Mutating a minibinder against a glutaredoxin-like protein

The starting design is an 87-residue helical minibinder that rests its second and third helices on the target, a glutaredoxin-like protein from Oceanobacillus. All structures and binding outcomes here come from computation, not measurement.

Target sequence: MSKNNVWVYISEDNKDCERVLNLLDKKNVPYEVKNVTKHPENKKEMQKHGIYGTPATFIGDENNLILGYQEEKLNLMLGVLDKNYLLNTDADPDA

Starting design: MDPELKKFYKRIKRIKKEAEKASEDELSEIVVKIRELVRDIHKVAKAKGTPEANRLREKAEKGGERIMDSPDKEGEVIRFFRDILKN

Structure prediction before any mutation:
Amino acid sequence: MSKNNVWVYISEDNKDCERVLNLLDKKNVPYEVKNVTKHPENKKEMQKHGIYGTPATFIGDENNLILGYQEEKLNLMLGVLDKNYLLNTDADPDA
Amino acid sequence: MDPELKKFYKRIKRIKKEAEKASEDELSEIVVKIRELVRDIHKVAKAKGTPEANRLREKAEKGGERIMDSPDKEGEVIRFFRDILKN
């Protein structure tokens, strides 16, 4: 339950993928990367969700999907996740 | 026609009109709208399981994959609408 629920499908040589990862890093949001270029199983998994393009970012659960680099949407949804994290637990003592 | 599929065709036509008016700078936004459309069609078509819904889903997913894989996204966007609105 304390595990991070942010994951992003990315492909190689994609500027928008870089932009999403940079935004996540800037916000200190733990996330999992699923590279669809290096790992065909990740592309298959992505397409099972009906997603045909990267970056594709799931924030919190499978129903909160942001397709592409949409800075405003990403910031908004990451802000909601951050509030839920704070309400669930105290601030991270290791930060 | 199934009311949910009818809604998708209306949405497809709307995005097509937006794409026809779009400047080169707006192409990425059109591509995102198409990706969202393909995802929504995927979810609804899997739930319905009818041949009509699956035919739409297959066209949408094939076109979505072409757009994803192509360096010429503008050309594949034009092709997407032609193919998916073709009976």

From binder helix 2, Val32 and Glu36 lie against target Leu67, and Glu36 forms a salt bridge with target Lys73. Binder Arg35 meets target Gly53, and Val38 meets target Tyr52. Binder Arg39 hydrogen-bonds to the backbone of target His49 and Glu62 and touches target Leu65. Binder His42 hydrogen-bonds to the backbone of target Lys48 and rests on target His49 and Gly50.

From binder helix 3, Glu61, Glu65 and Met68 all contact target Tyr52, Glu61 with a hydrogen bond. Met68 also reaches target Gly53, and Asp69 pairs with target Lys43. Each variant is built on and compared with the template, the best design so far. Residues belong to the binder unless marked as the target's.

Variant 1. With Glu61Leu + Asp69Val introduced, predicted affinity for the target falls sharply. The variant cannot be placed reliably on the target, so its contacts are unknown. Hydrophobic side chains can supply neither the hydrogen bond from Glu61 to target Tyr52 nor the salt bridge from Asp69 to target Lys43, and either loss could contribute.

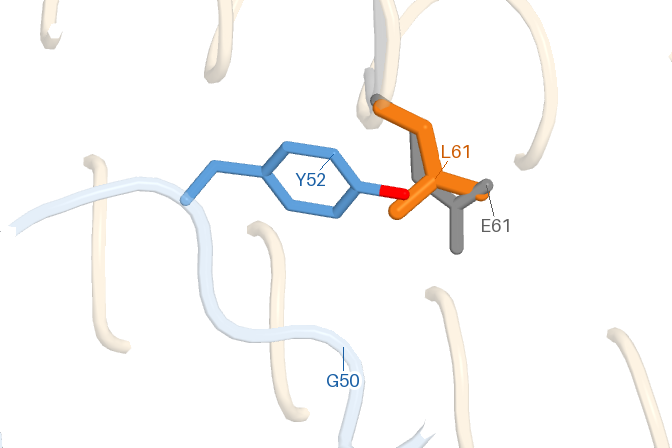
Glu61Leu near target Gly50 and Tyr52, laid onto the template's pose, with the old side chain gray, the new one orange and target residues blue. Each close-up shows one of several predicted models, with close polar atoms joined by dashes; some don't hold up in repeat predictions, and the text doesn't count them.

Variant 2. As a result of Glu61Asp + Glu65Arg, computed affinity decreases greatly. No dependable binding mode emerges. Aspartate may be too short to hydrogen-bond to target Tyr52, while arginine reverses the charge at position 65, near target Lys43. This pairing does not separate the two effects.

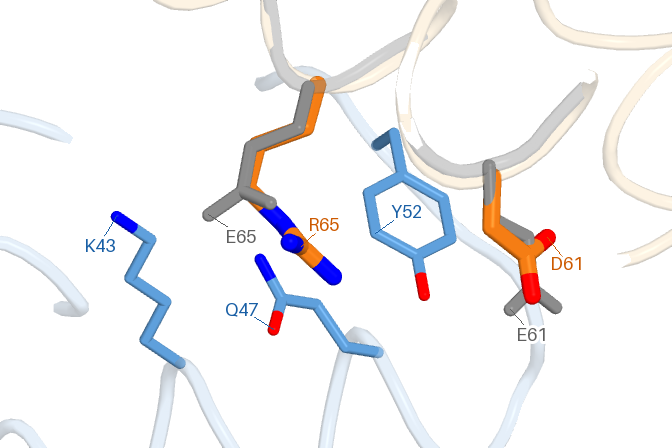
Glu61Asp and Glu65Arg on the template's pose, with target Lys43, Gln47 and Tyr52.

Variant 3. What His42Thr + Met68Thr does to predicted binding is weaken it severely. The binder's placement becomes uncertain. Short, branched threonine probably cannot reach the target Lys48 backbone as His42 does, or span target Tyr52 and Gly53 as Met68 does, though neither mutation can be singled out.

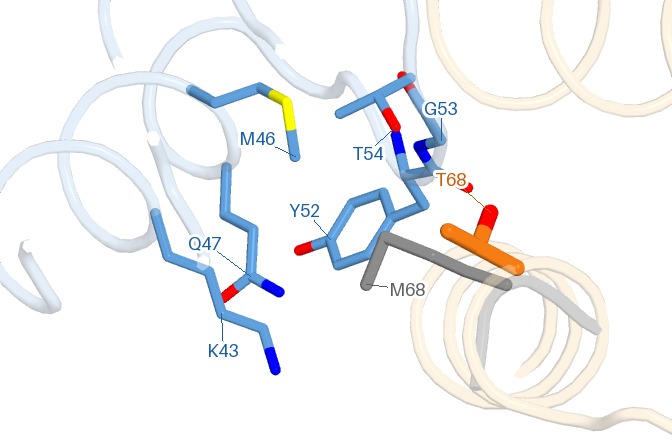
Met68Thr on the template's pose, with target Lys43, Met46, Tyr52 and Gly53.

Variant 4. With Asp69Gln on the binder, modelled affinity is far below the template's. Again the binding geometry is unresolved. Glutamine is polar but neutral, so it cannot replace the salt bridge to target Lys43. Because this mutation stands alone, it suggests that the acid at the edge of helix 3 helps anchor the starting design.

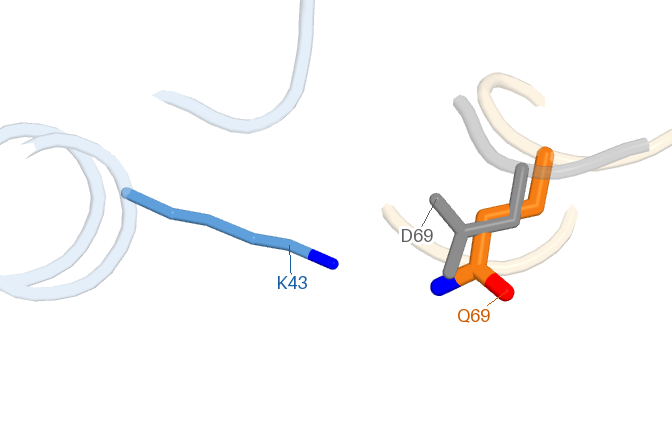
Asp69Gln on the template's pose, beside target Lys43.

Variant 5. Against the template, Glu36Arg + Glu61Ala likely loses on predicted binding, by a wide margin. There is no trustworthy complex to inspect. Arginine puts a positive charge where Glu36 pairs with target Lys73, and alanine removes the group that hydrogen-bonds to target Tyr52. Repulsion, the missing bond or both may be responsible.

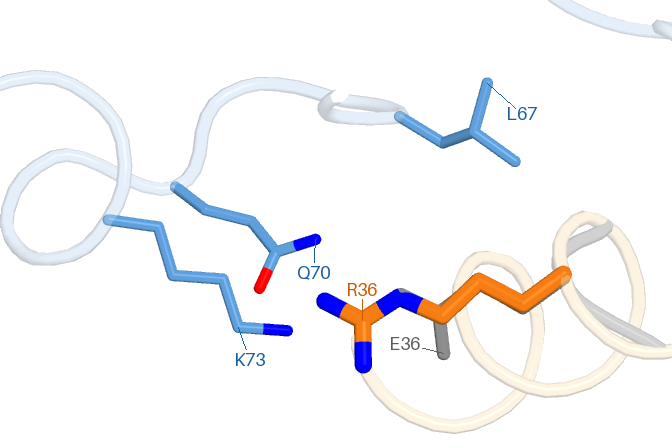
Glu36Arg on the template's pose, with target Leu67, Gln70 and Lys73.

Variant 6. Against the target, the Glu65Lys variant is predicted to perform far worse than the template. It finds no convincing position on the target. Glu65 only lies against target Tyr52, which lysine's long chain could also do, so charge is the likelier problem. Target Lys43 is nearby and may repel lysine, as it may the arginine of variant 2.

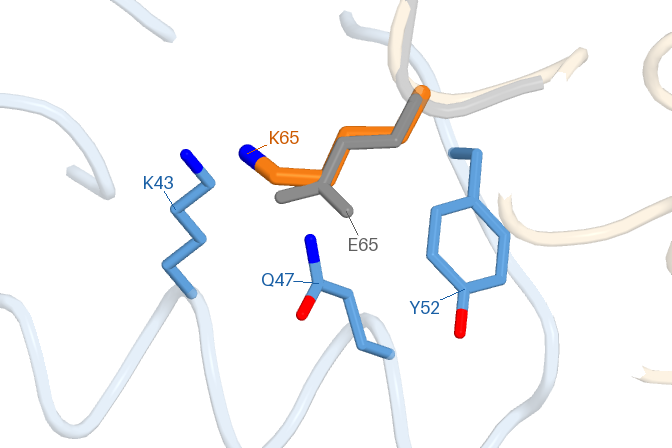
Glu65Lys on the template's pose, with target Lys43, Gln47 and Tyr52.

Variant 7. With Gly64Ala introduced, predicted affinity rises. Glycine only grazes target Tyr52, whereas alanine's methyl group sits against it. The methyl plausibly fills a small gap beside the ring, and alanine also suits a helix better than glycine does. This variant becomes the template.

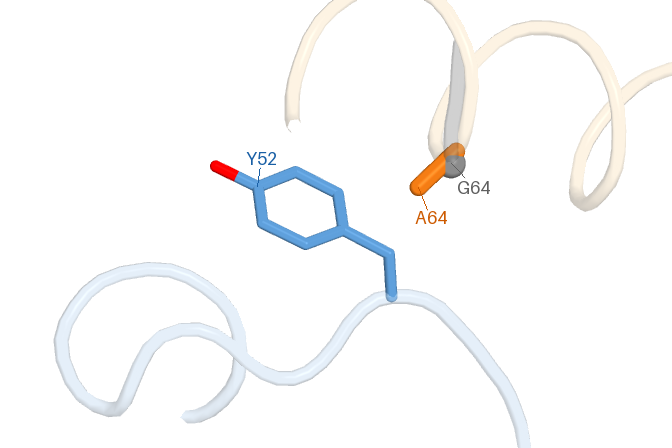
Gly64Ala beside target Tyr52.

Variant 8. As a result of Arg35Asn + Ala64Leu, computed affinity drops steeply. In the template, Arg35 hydrogen-bonds to the backbone of target Tyr52 and contacts target Tyr52 and Gly53; asparagine touches target Leu67 instead. Leu64 still meets target Tyr52, but Val38 and Glu65 lose that residue, and His42 leaves target His49. Leucine may crowd the site, although the loss of arginine's reach could matter as much.

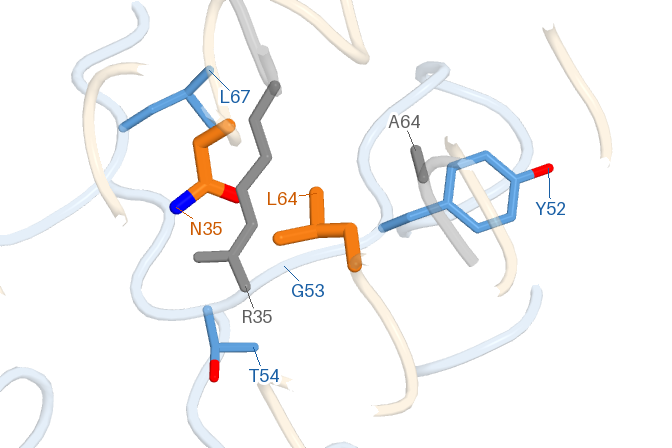
Arg35Asn and Ala64Leu, with target Tyr52, Gly53, Thr54 and Leu67.

Variant 9. What Arg39Tyr does to modelled binding is strengthen it. Arginine's hydrogen bond to the target His49 backbone goes, but tyrosine keeps the contact with target Leu65 and also lies against target His49 and Ile51. A broad ring seems to suit this partly hydrophobic patch better than a flexible, charged chain. The template now carries Gly64Ala + Arg39Tyr.

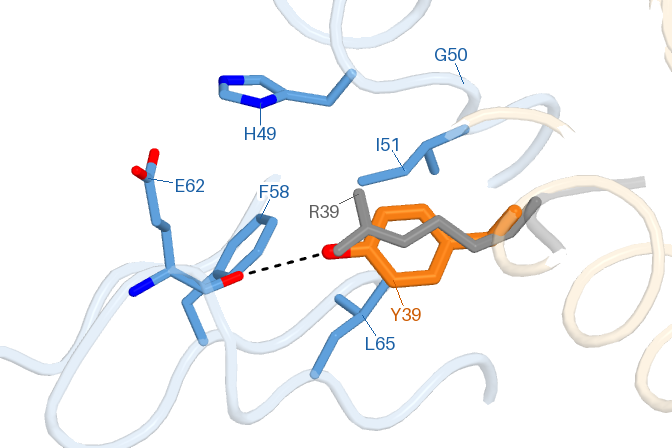
Arg39Tyr among target His49, Gly50, Ile51 and Leu65.

Variant 10. With Met68Leu on the binder, predicted affinity is lower than the template's. Leucine keeps target Tyr52 but no longer reaches target Gly53. Farther off, Val32 parts from target Leu67, and the salt bridge from Glu36 to target Lys73 is lost. Methionine's longer, unbranched chain probably follows this target loop more closely.

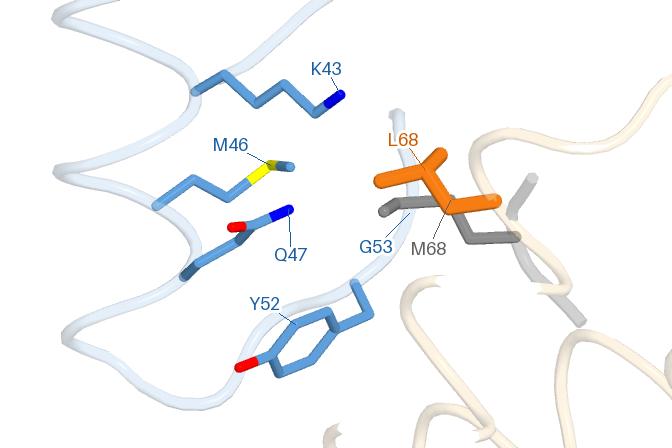
Met68Leu, with target Lys43, Met46, Tyr52 and Gly53.

Variant 11. Against the template, Glu4Lys likely ties on predicted binding. Position 4 is on helix 1, and neither side chain makes lasting contact with the target, which fits the indifference to charge reversal. Val32 again leaves target Leu67, so that contact appears dispensable. The template stays as it is.

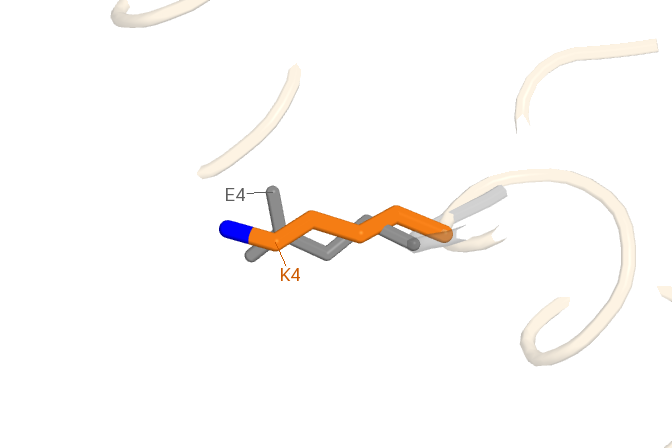
Glu4Lys, with no target residue close enough to draw.

Variant 12. Against the target, the Lys43Glu variant is expected to perform worse than the template. The binder's own Lys43, on helix 2, only brushes target Asn63, and glutamate only brushes target His49. Val32 loses target Leu67, but that also happens without penalty in variant 11. The contacts do not explain this decline.

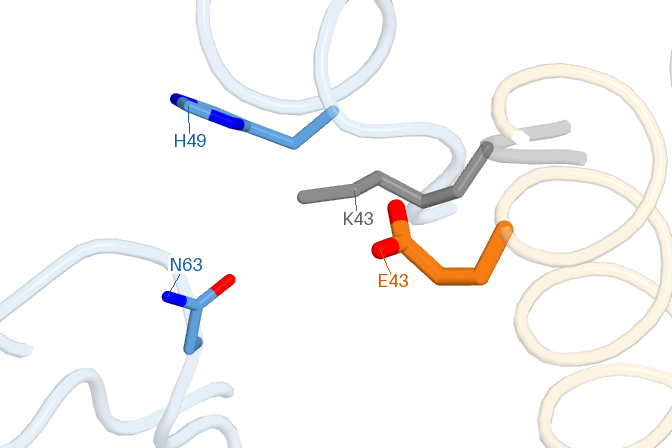
Binder mutation Lys43Glu, with target His49 and Asn63.

Variant 13. With Glu65Leu introduced, computed affinity holds about steady. Leucine lies against target Tyr52 as glutamate does. Met68 gains contact with target Lys43 and Met46, while Val32 loses target Leu67. Position 65 apparently needs no negative charge in this template, consistent with the earlier trouble coming from a positive one. The mutation is not kept.

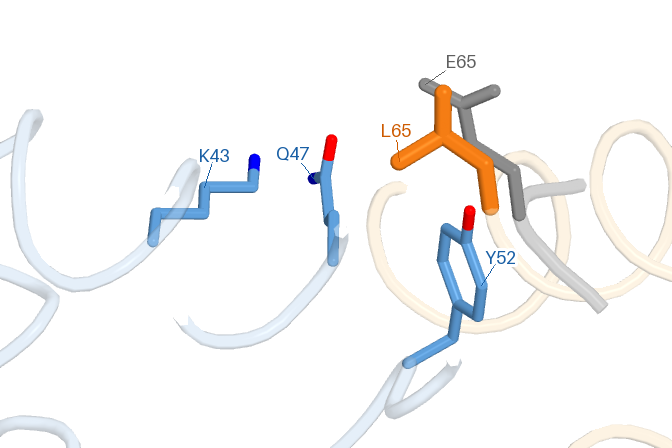
Glu65Leu, with target Lys43, Gln47 and Tyr52.

Variant 14. As a result of Tyr39Leu, predicted affinity decreases. Tyrosine covers target His49, Ile51 and Leu65, whereas leucine contacts only target Gly50. Hydrophobicity alone seems insufficient here, and the reach and flat face of the ring are probably what count.

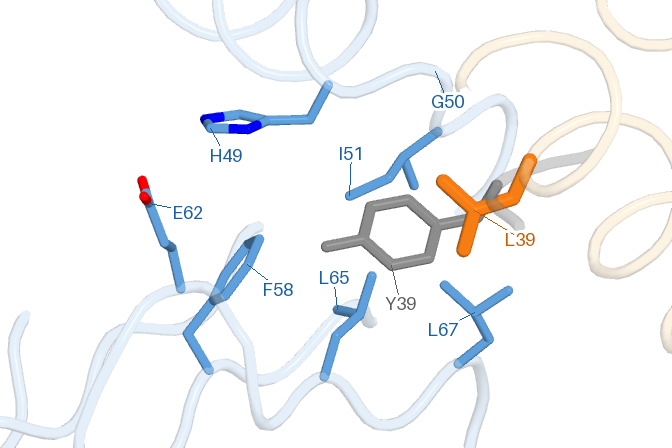
Tyr39Leu among target His49, Gly50, Ile51 and Leu65.

Variant 15. What Glu36Gln does to modelled binding is leave it roughly as is. In the template, Glu36 rests on target Leu67, hydrogen-bonds to target Gln70 and pairs with target Lys73; glutamine merely skims target Leu67. Val32 also loses target Leu67, Tyr39 loses target His49, and Met68 loses target Gly53. The contacts do not account for the tie, which cautions against blaming variant 10 on any single lost contact. The template keeps Glu36.

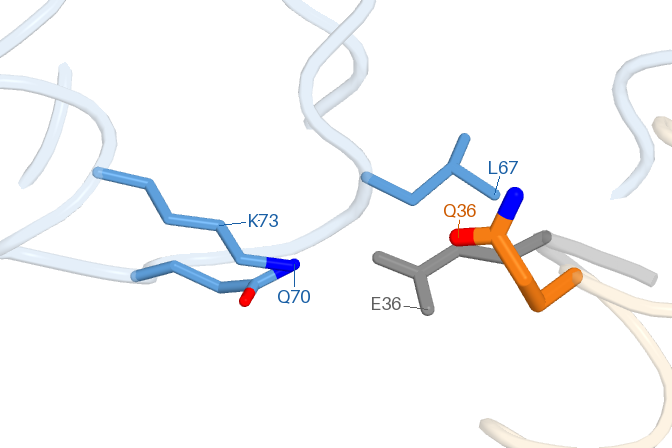
Glu36Gln, with target Leu67, Gln70 and Lys73.

Variant 16. With Tyr39His + Glu65Gln on the binder, predicted affinity about matches the template's. Histidine retains target Leu65 but not target His49 or Ile51, and glutamine stays against target Tyr52. A smaller aromatic ring may be adequate at 39, and a neutral residue again seems acceptable at 65, although the two effects could offset each other. Neither is carried forward.

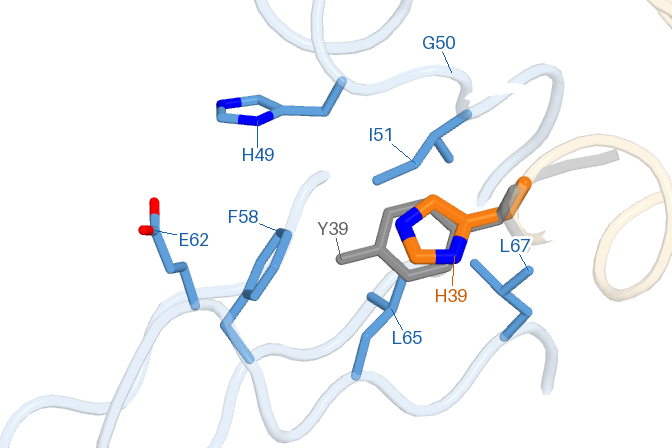
Tyr39His among target His49, Gly50, Ile51 and Leu65.

Variant 17. Against the template, Glu61Asp likely loses on predicted binding. Aspartate still touches target Tyr52 but makes no hydrogen bond to it. Met68 gains target Met46, and Val32 loses target Leu67. Since the charge is unchanged, glutamate's extra methylene is probably needed to bring the carboxylate to the tyrosine.

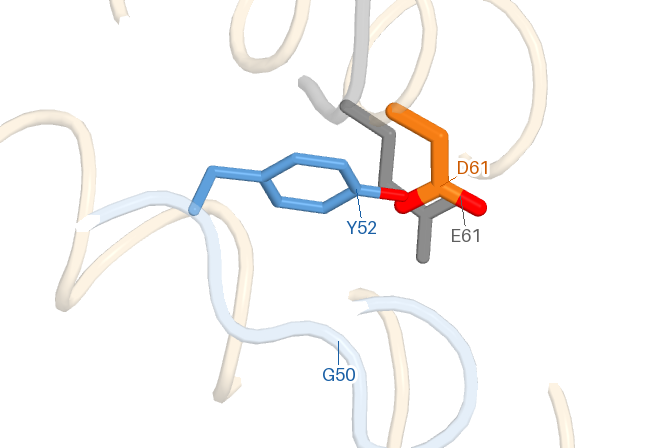
Glu61Asp, with target Gly50 and Tyr52.

Variant 18. Against the target, the Glu61Met variant is computed to perform worse than the template. Methionine has the length to lie along target Tyr52, but the hydrogen bond is again missing, and Val32 leaves target Leu67. Together with variant 17, this suggests that position 61 needs both reach and a good hydrogen-bond acceptor.

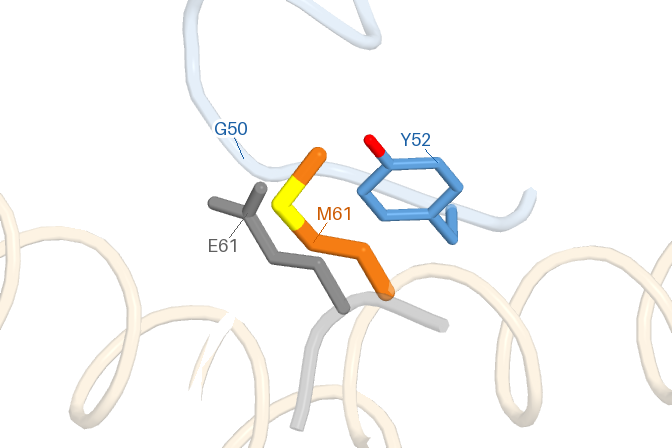
Glu61Met, with target Gly50 and Tyr52.

Variant 19. With Lys6Arg + Arg35Tyr introduced, predicted affinity rises. Position 6, on helix 1, has no sustained target contact before or after. Tyr35 gives up arginine's hydrogen bond to the target Tyr52 backbone but stays against target Tyr52 and Gly53. Ser28 gains a hydrogen bond to target Asp16, Tyr39 reaches target Leu67, and Glu65 meets target Lys43. In exchange, Val32 leaves target Leu67, Tyr39 leaves target His49, and His42 loses its bond to the target Lys48 backbone. A ring lying over the target loop is a plausible cause, but neither mutation is tested alone. Both enter the template.

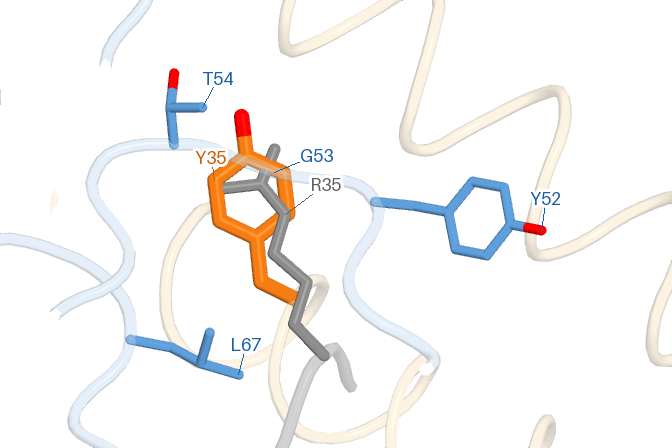
Arg35Tyr, with target Tyr52, Gly53, Thr54 and Leu67.

The best design overall is variant 19, carrying Lys6Arg + Arg35Tyr + Arg39Tyr + Gly64Ala. It is predicted to bind far better than the starting design, and its interface is modelled with confidence.

Final design: MDPELRKFYKRIKRIKKEAEKASEDELSEIVVKIYELVYDIHKVAKAKGTPEANRLREKAEKGAERIMDSPDKEGEVIRFFRDILKN

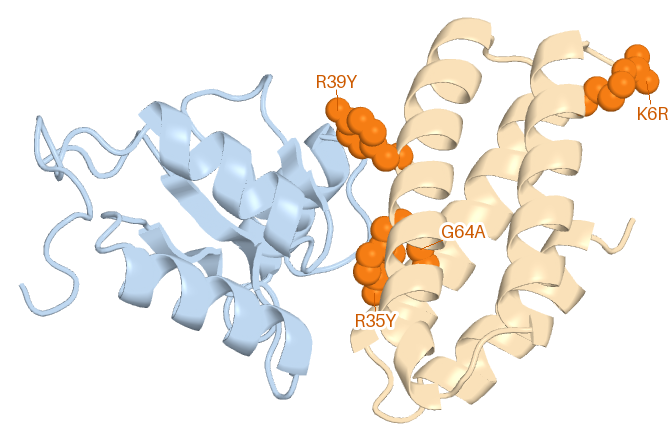
The final complex, target pale blue and binder pale orange, with side chains that differ from the start as orange spheres.

The predictions favor a binder that closely surrounds target Tyr52 and its loop. They favor Glu61 for its hydrogen bond to that tyrosine, a small alanine at 64 against the ring, and Val38 alongside. Flexible Met68 ends up on target Met46 and Gly53 and is preferred to leucine. On helix 2, they favor an aromatic residue at 39, where tyrosine covers target Gly50, Ile51, Leu65 and Leu67. Tyrosine also appears to suit position 35, over target Tyr52 and Gly53, though its gain is shared with Lys6Arg.

Around this core, the predictions favor keeping Asp69 opposite target Lys43. Glu65 finally pairs with the same lysine and Glu36 with target Lys73, but neutral replacements at both positions are tolerated in the template before the last. Ser28, Val32 and His42 complete the rim, meeting target Asp16, Gly68 and Gln70, and Gly50, respectively.

The predictions disfavor a positive charge at 65, glutamine at 69, a shortened or nonpolar side chain at 61, leucine at 39 and glutamate at binder position 43. Arginine at 36, asparagine at 35, leucine at 64 and threonine at 42 or 68 also look best avoided, though each appears only in combination with another mutation.